Student: The target is a YCII-related domain-containing protein from Paenibacillus, with this sequence: MSDKQEFIYVIRLQPAYVDRSTWTDRENTIVEEHFQYLLQLKEAGELILAGRTETYDEKTFGIVILRVDNELEARLIMEQDPAVSSQLMISELYPYRIAVM

The starting binder is a nanobody: EVQLVESGGGVVQPGGSLRLSCAASGFTFSQYIMYWYRQAAGIERELIASILSGGITKYVDSVKGRFTISRDNSENTMYLQMNSLRAEDTGLYYCATAKIREGELYIVWGQGTLVTVSS

Co-folded model of the target and the binder:
């Protein structure tokens, strides 16, 4: 019997990183690590969906939808995301209700 | 409420130095990347320097080598050491940080401190 809850976190590039032409290997490596992190969440059964908008400007954002035991777990997952912990991106977590899939 | 208060602006001759300070309150300062922006007359605000919570810094080319951003997380204060000042550095200097609200990124600004470089 599952008592899991759903959460969403939204990620956006910090102002210092909006201009992709200024990225070095550091920023590119962080994005690769972020993607691998999301794959690991999927393998662990904690990820419902992740994606990003394709505007490719300062309005671009990503979302990560989680199904986990509680908010504390969701917050730890968000904070350990390489995109967030490196400060490449800024994030915010919300409780979430999946209405249609 | 988030508050950012800049100080240290003034009038200085070309080649001179100034140190700006930004006192922060109302958030966990040590967890946020911090920014300096400047605005010259008739121009949009431009990002000139940033510092991550762990101390990694980034500068625009026009200030690189002359300006140094730093932070003291125990005092909730960020600094901008400006050396070898030029007339082109004249403007209003803002400290800032970025937050997300309702899925949208927004910048929290200080009121600014004026730097005038003139002979």
């Amino acid at each position: 019997m599952s008592d899991k809850q759903e959460f969403i976190y939204v990620i956006r590039l910090q102002p210092a990183y909006v201009d992709r032409s200024t990225w070095t290997d550091r920023e590119n490596t962080i994005v690769e690590e972020h993607f691998q992190y999301l794959l690991q969440l999927k393998e662990a059964g904690e990820l419902i969906l992740a994606g990003r908008t394709e505007t490719y400007d300062e309005k671009t954002f990503g979302i990560v939808i989680l199904r986990v035991d509680n908010e504390l777990e969701a917050r730890l997952i968000m904070e350990q995301d390489p995109a967030v912990s490196s400060q490449l991106m800024i994030s915010e977590l919300y409780p979430y209700r999946i209405a249609v899939m | 409420e988030v508050q950012l208060v800049e100080s240290g602006g003034g009038v200085v001759q070309p080649g001179g130095s100034l140190r700006l300070s930004c006192a922060a309150s109302g958030f966990t300062f040590s967890q946020y990347i911090m920014y300096w922006y400047r605005q010259a007359a008739g121009i949009e605000r431009e990002l000139i320097a940033s510092i991550l919570s762990g101390g990694i810094t980034k500068y625009v080319d026009s200030v690189k080598g002359r300006f140094t951003i730093s932070r003291d997380n125990s005092e909730n204060t960020m600094y901008l050491q400006m050396n070898s000042l030029r007339a082109e550095d004249t403007g209003l200097y803002y400290c800032a940080t970025a937050k997300i609200r309702e899925g949208e990124l927004y910048i929290v600004w200080g009121q600014g401190t004026l730097v005038t470089v003139s002979s």

How does it sit on the target?

Tutor: None of these binders has been made or assayed, so every structure and outcome is a prediction. Numbering runs sequentially along each chain, not by an antibody scheme.

The binder's I33, Y35, L47 and A98 gather around a target loop containing Q14, P15 and A16. Binder Q31 and S53 hydrogen-bond to target Q87, with L52 packed alongside. Further along CDR2, I56 rests on target R26, and K58 bonds to target A16 and T22. In CDR3, I100 and the stretch from E102 to L105 cover the target strands bearing R12 and I90 through Y94.

Student: Does the first candidate, G54Y, hurt binding?

Tutor: Yes, it is predicted to hurt badly. G54 in CDR2 only grazes target Q87, and with tyrosine there is no reliable bound pose. A large ring may not fit at this spot. The starting design remains the incumbent, the best so far.

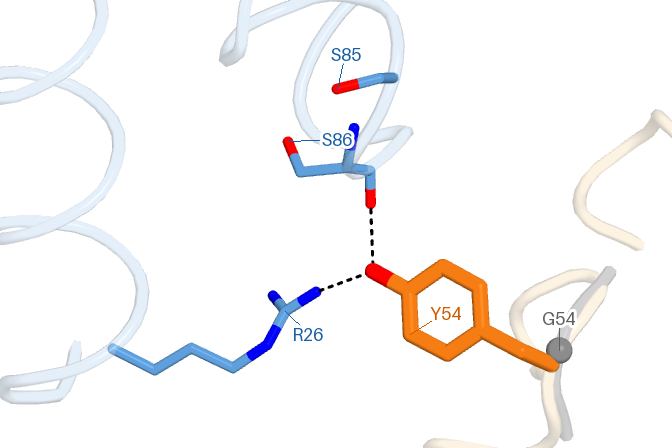
G54Y is shown with target R26, S85 and S86, with the old residue gray, the new one orange and the target's residues blue. Only one of the repeated predictions is pictured each time, with dashes for its possible hydrogen bonds; the text follows the consensus of the predictions, so the two can differ.

Student: Does the A98E variant lose affinity?

Tutor: Yes, much of the predicted affinity is lost. The methyl of A98 in CDR3 lies against target P15, while the variant cannot be placed with confidence. Glutamate probably brings too much length and charge into a snug, nonpolar contact.

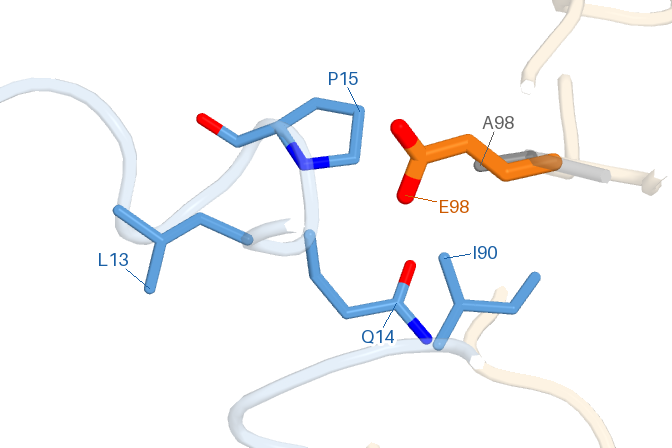
A98E is laid onto the incumbent's pose, with target L13, Q14, P15 and I90.

Student: Consider L52F with I56Y. Does the pair raise, lower, or preserve binding?

Tutor: It preserves predicted binding, so the incumbent stays. In CDR2, F52 keeps leucine's contact with target Q87 and adds A16 and Y17, whereas Y56 gives up target R26 and only brushes Y17. Binder I33 picks up target Q87, binder L47 leaves target A16, and binder K58 trades its hydrogen bonds for packing on A16. The gains and losses seem to cancel.

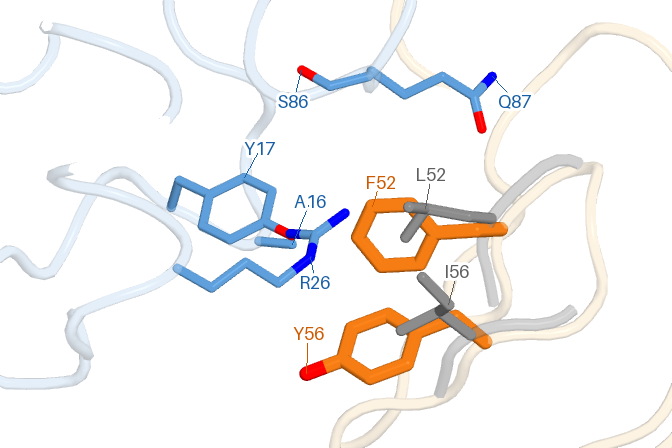
L52F and I56Y are shown with target A16, Y17, R26, S86 and Q87.

Student: Does Y35V hurt binding?

Tutor: Yes, modelled binding suffers severely. Y35 in CDR1 hydrogen-bonds to target Q14 and lies against P15 and A16. Valine, which yields no dependable pose, has no hydroxyl and probably too little reach to cover that loop.

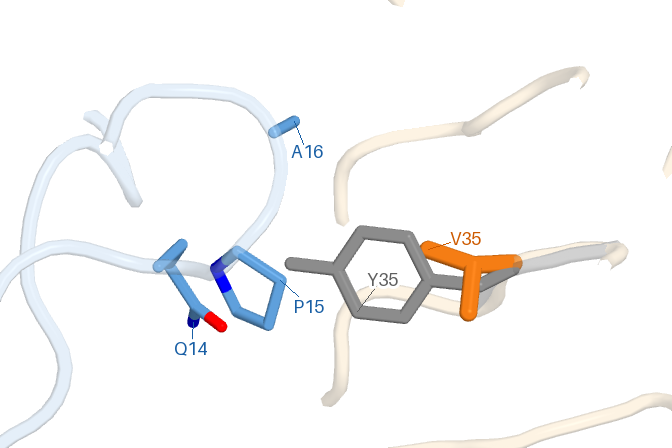
Y35V is laid onto the incumbent's pose, with target Q14, P15 and A16.

Student: Does the L105F variant lose affinity?

Tutor: Yes, a large loss is predicted. L105 in CDR3 nestles against target R12 and P15, and the variant's placement is uncertain. Phenylalanine is also hydrophobic, which suggests that size and shape matter here.

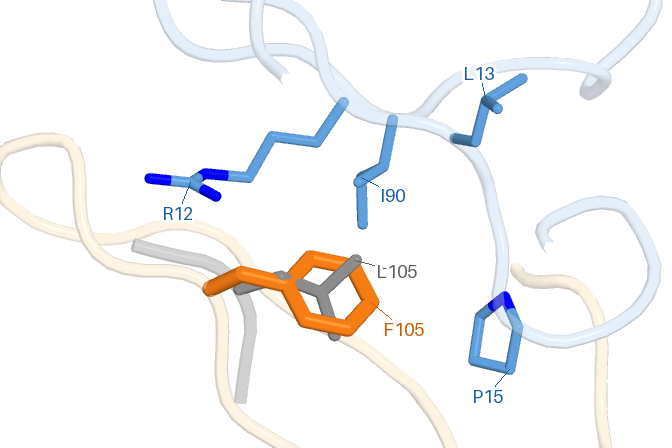
L105F is shown with target R12, L13, P15 and I90.

Student: Consider S53I with A98S. Do they raise, lower, or preserve binding?

Tutor: They lower predicted binding and leave no trustworthy pose. S53 in CDR2 bonds to target Q87 through both backbone and side chain, and isoleucine lacks the hydroxyl. A98S meanwhile puts a polar group where alanine meets target P15. This candidate cannot separate the two effects.

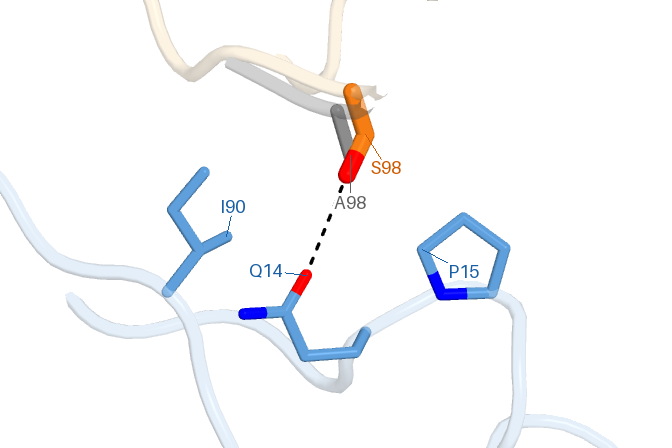
A98S is shown with target Q14, P15 and I90.

Student: Does L105W hurt binding?

Tutor: Yes, it is expected to hurt greatly. No convincing complex emerges when tryptophan replaces the leucine against target R12 and P15. As with phenylalanine, a rigid aromatic side chain may be too bulky for that space.

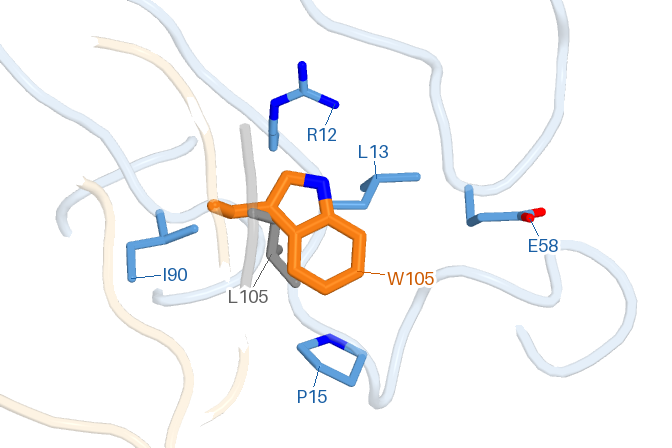
L105W is laid onto the incumbent's pose, with target R12, L13, P15, E58 and I90.

Student: Does the candidate with I56F and L105T lose affinity?

Tutor: Yes, computed affinity falls steeply, and the pose is unresolved. A ring replaces the isoleucine on target R26, and a shorter, polar residue replaces the leucine on target R12 and P15. Threonine may underfill its site, but either replacement could be responsible.

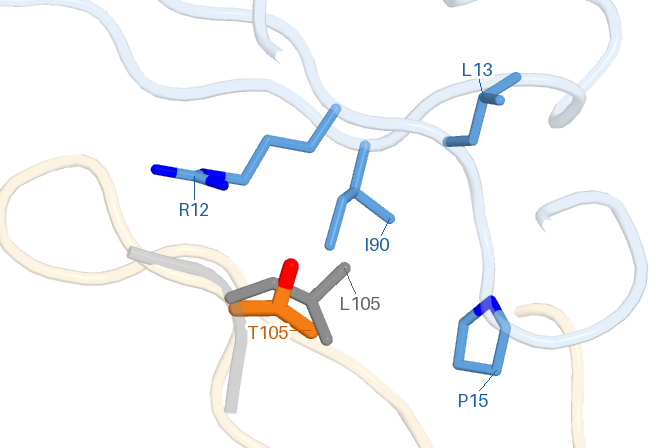
L105T is shown with target R12, L13, P15 and I90.

Student: Consider S53I alone. Does it raise, lower, or preserve binding?

Tutor: It lowers predicted binding sharply, with no reliable pose. Losing serine's side-chain bond to target Q87, and adding nonpolar bulk beside that amide, are the likely causes. This replacement is therefore damaging even without A98S.

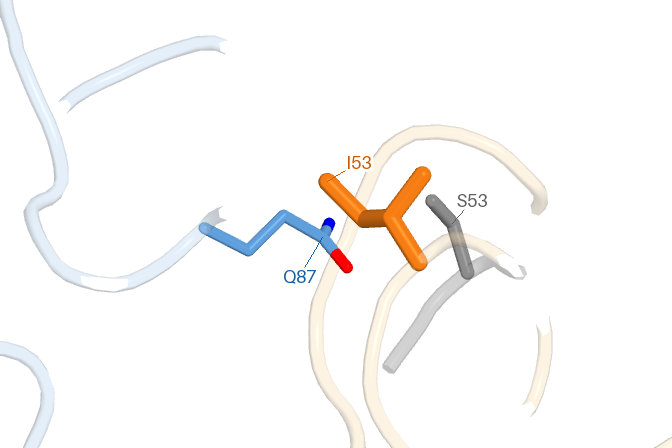
S53I is laid onto the incumbent's pose, with target Q87.

Student: Does K58F hurt binding?

Tutor: Yes, predicted binding is far weaker. K58 in CDR2 donates hydrogen bonds to target T22 and the backbone of A16. Phenylalanine can make neither, which may explain why this candidate has no well-defined placement.

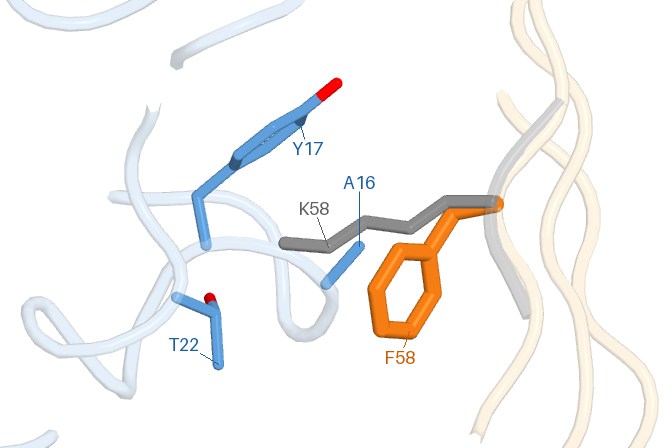
K58F is laid onto the incumbent's pose, with target A16, Y17 and T22.

Student: Does the I33V variant lose affinity?

Tutor: No, it gains a great deal of predicted affinity and becomes the incumbent. I33 in CDR1 rests on target Q14, while valine meets both Q14 and Q87. The binder's framework residue L47 also gains contact with target P15. Removing a single carbon plausibly lets the surfaces settle closer together.

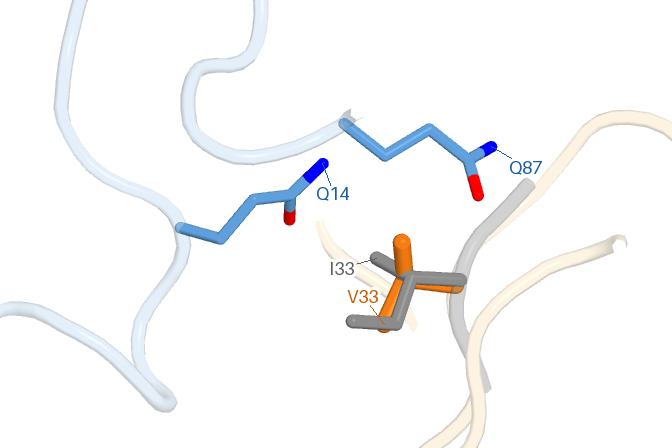
I33V is shown with target Q14 and Q87.

Student: Consider G54S on top of that. Does it raise, lower, or preserve binding?

Tutor: It raises predicted binding and is carried forward. In the incumbent, G54 has no consistent target contact, and serine only skims target Q87, so contacts explain little. A small side chain might steady CDR2 without the crowding suspected for tyrosine.

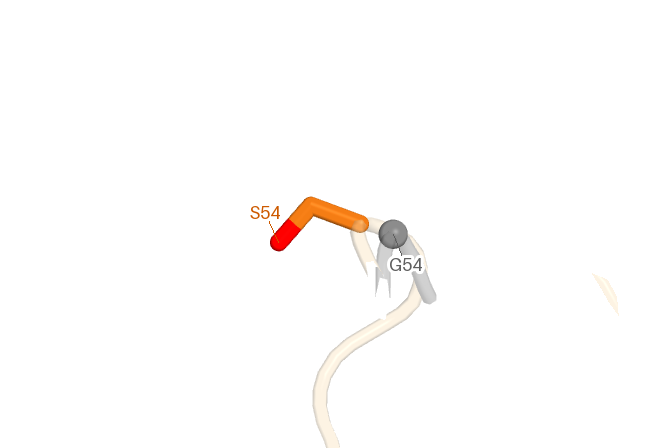
G54S is shown with no target residue near enough to be drawn.

Student: Does Y35F hurt binding?

Tutor: Yes, a severe drop is predicted, and the pose becomes uncertain. Phenylalanine retains the ring that tyrosine sets against target P15 and A16, but lacks the hydroxyl that bonds to Q14. Taken with Y35V, this points to the hydrogen bond as an important anchor.

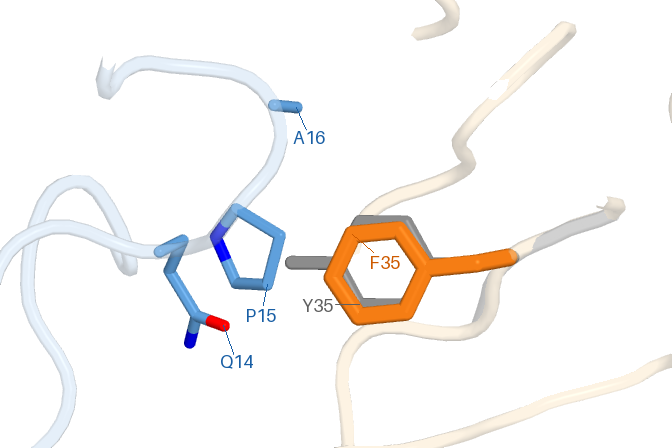
Y35F is laid onto the incumbent's pose, with target Q14, P15 and A16.

Student: Does the candidate with Y32N and E102G lose affinity?

Tutor: No, it gains predicted affinity, and both replacements join the incumbent. Position 32 in CDR1 just brushes target Q87 before and after. E102 by now only grazes target Y94, whereas G102 makes backbone hydrogen bonds to target E92 and Y94, and binder G103 adds one to E92. Removing a negative charge near E92 may let CDR3 lie closer to the strand, though neither replacement can be credited separately.

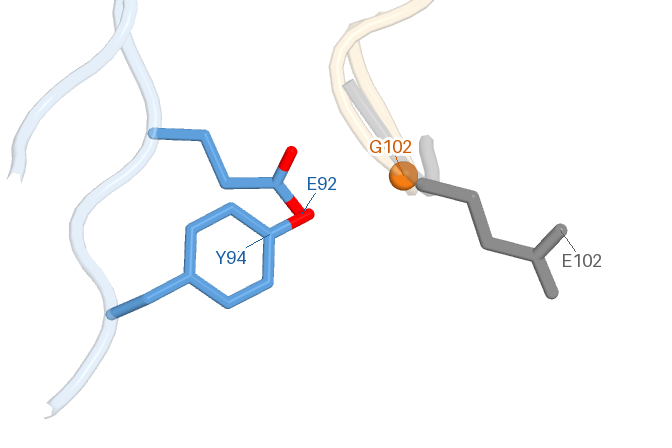
E102G is shown with target E92 and Y94.

Student: Consider G102Y. Does it raise, lower, or preserve binding?

Tutor: It preserves modelled binding, and the incumbent keeps glycine. Tyrosine makes the same backbone bonds to target E92 and Y94. That suggests the main chain does the work here, with no special need for glycine's flexibility.

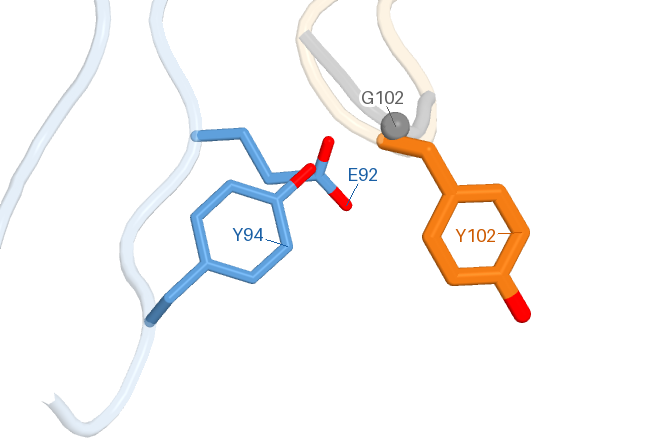
G102Y is shown with target E92 and Y94.

Student: Does V33Y hurt binding?

Tutor: Yes, it is predicted to do great harm. Valine fits against target Q14 and Q87, while tyrosine gives no credible pose. If isoleucine is already somewhat large for this space, an aromatic ring would presumably crowd it further.

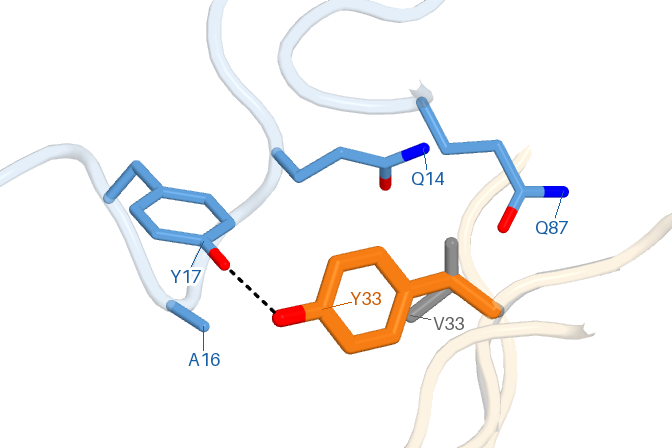
V33Y is shown with target Q14, A16, Y17 and Q87.

Student: Does the candidate with V33I and I100V lose affinity?

Tutor: Yes, the computed loss is large. Isoleucine at 33 keeps target Q14 but loses Q87. In CDR3, I100 spans target R12, I90, S91 and E92, whereas valine reaches only I90 and E92. The earlier comparison at 33 makes that reversal a likely contributor, so the cost of I100V itself is unknown.

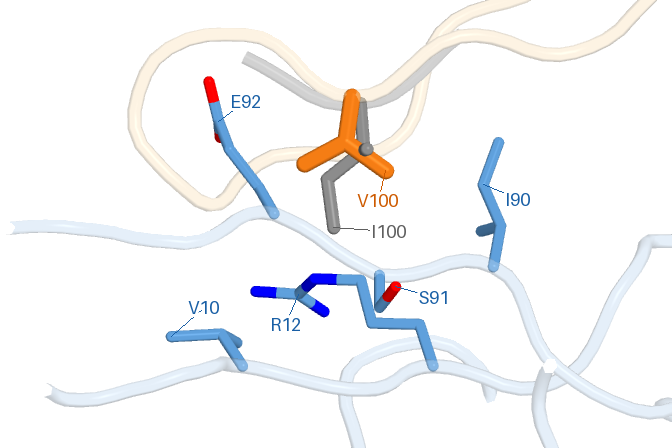
I100V is shown with target V10, R12, I90, S91 and E92.

Student: Consider S50K with G102N. Do they raise, lower, or preserve binding?

Tutor: They lower predicted binding drastically, with no dependable pose. S50 in CDR2 lightly touches target A16, and a long, charged lysine may find no room there. G102 bonds to target E92 and Y94 through its backbone and tolerates tyrosine, so S50K is the likelier cause, although neither replacement is isolated.

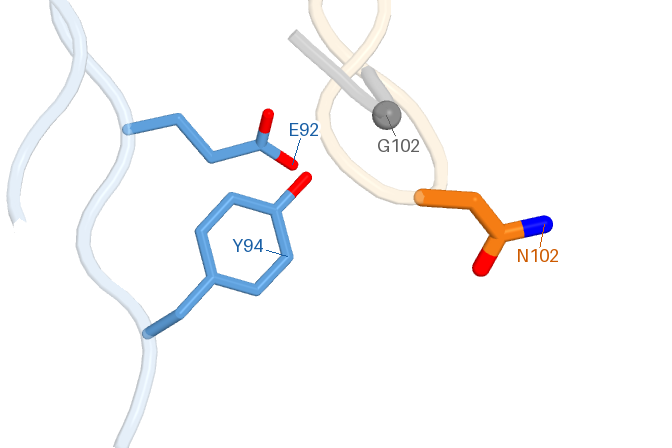
G102N is laid onto the incumbent's pose, with target E92 and Y94.

Student: Which design comes out best overall?

Tutor: The one carrying Y32N, I33V, G54S and E102G. It is predicted to bind far better than the start, and its interface is modelled with confidence.

Its sequence is: EVQLVESGGGVVQPGGSLRLSCAASGFTFSQNVMYWYRQAAGIERELIASILSSGITKYVDSVKGRFTISRDNSENTMYLQMNSLRAEDTGLYYCATAKIRGGELYIVWGQGTLVTVSS

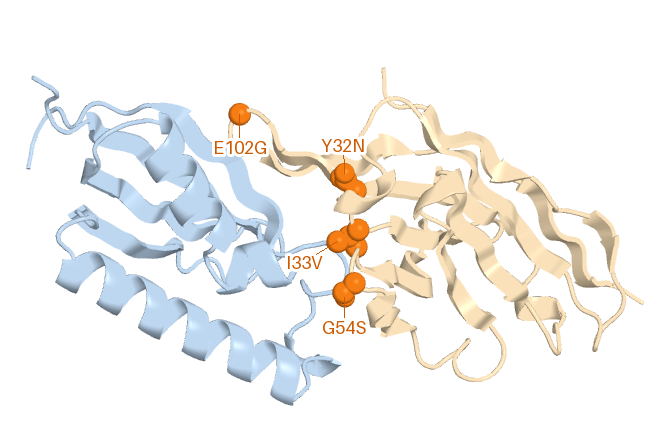
The whole final complex is shown with the target pale blue, the binder pale orange and the side chains that differ from the start as orange spheres.

Student: What does this target want from a binder?

Tutor: The predictions favor closely sized side chains around the target's Q14 to A16 loop. On the binder, that means valine at 33, tyrosine with its hydroxyl at 35, a small alanine at 98 and leucine at 105. They also favor polar partners in CDR2: serine at 53 for target Q87, and lysine at 58 for target A16 and T22. Serine is preferred at 54, for reasons the contacts leave open.

Along the target's strands, the favored design keeps I100 for packing and E104 for a salt bridge to target R12, although no candidate probes that bridge. Binder positions 102 and 103 offer backbone hydrogen bonds to target E92 and Y94, and glycine or tyrosine serves about equally at 102.

The predictions disfavor aromatic bulk at binder positions 33, 54 and 105, glutamate at 98, and removing the hydrogen-bonding groups at 35, 53 or 58. Larger rings at 52 and 56 together bring no net gain, so close fit appears to matter more here than added hydrophobic surface.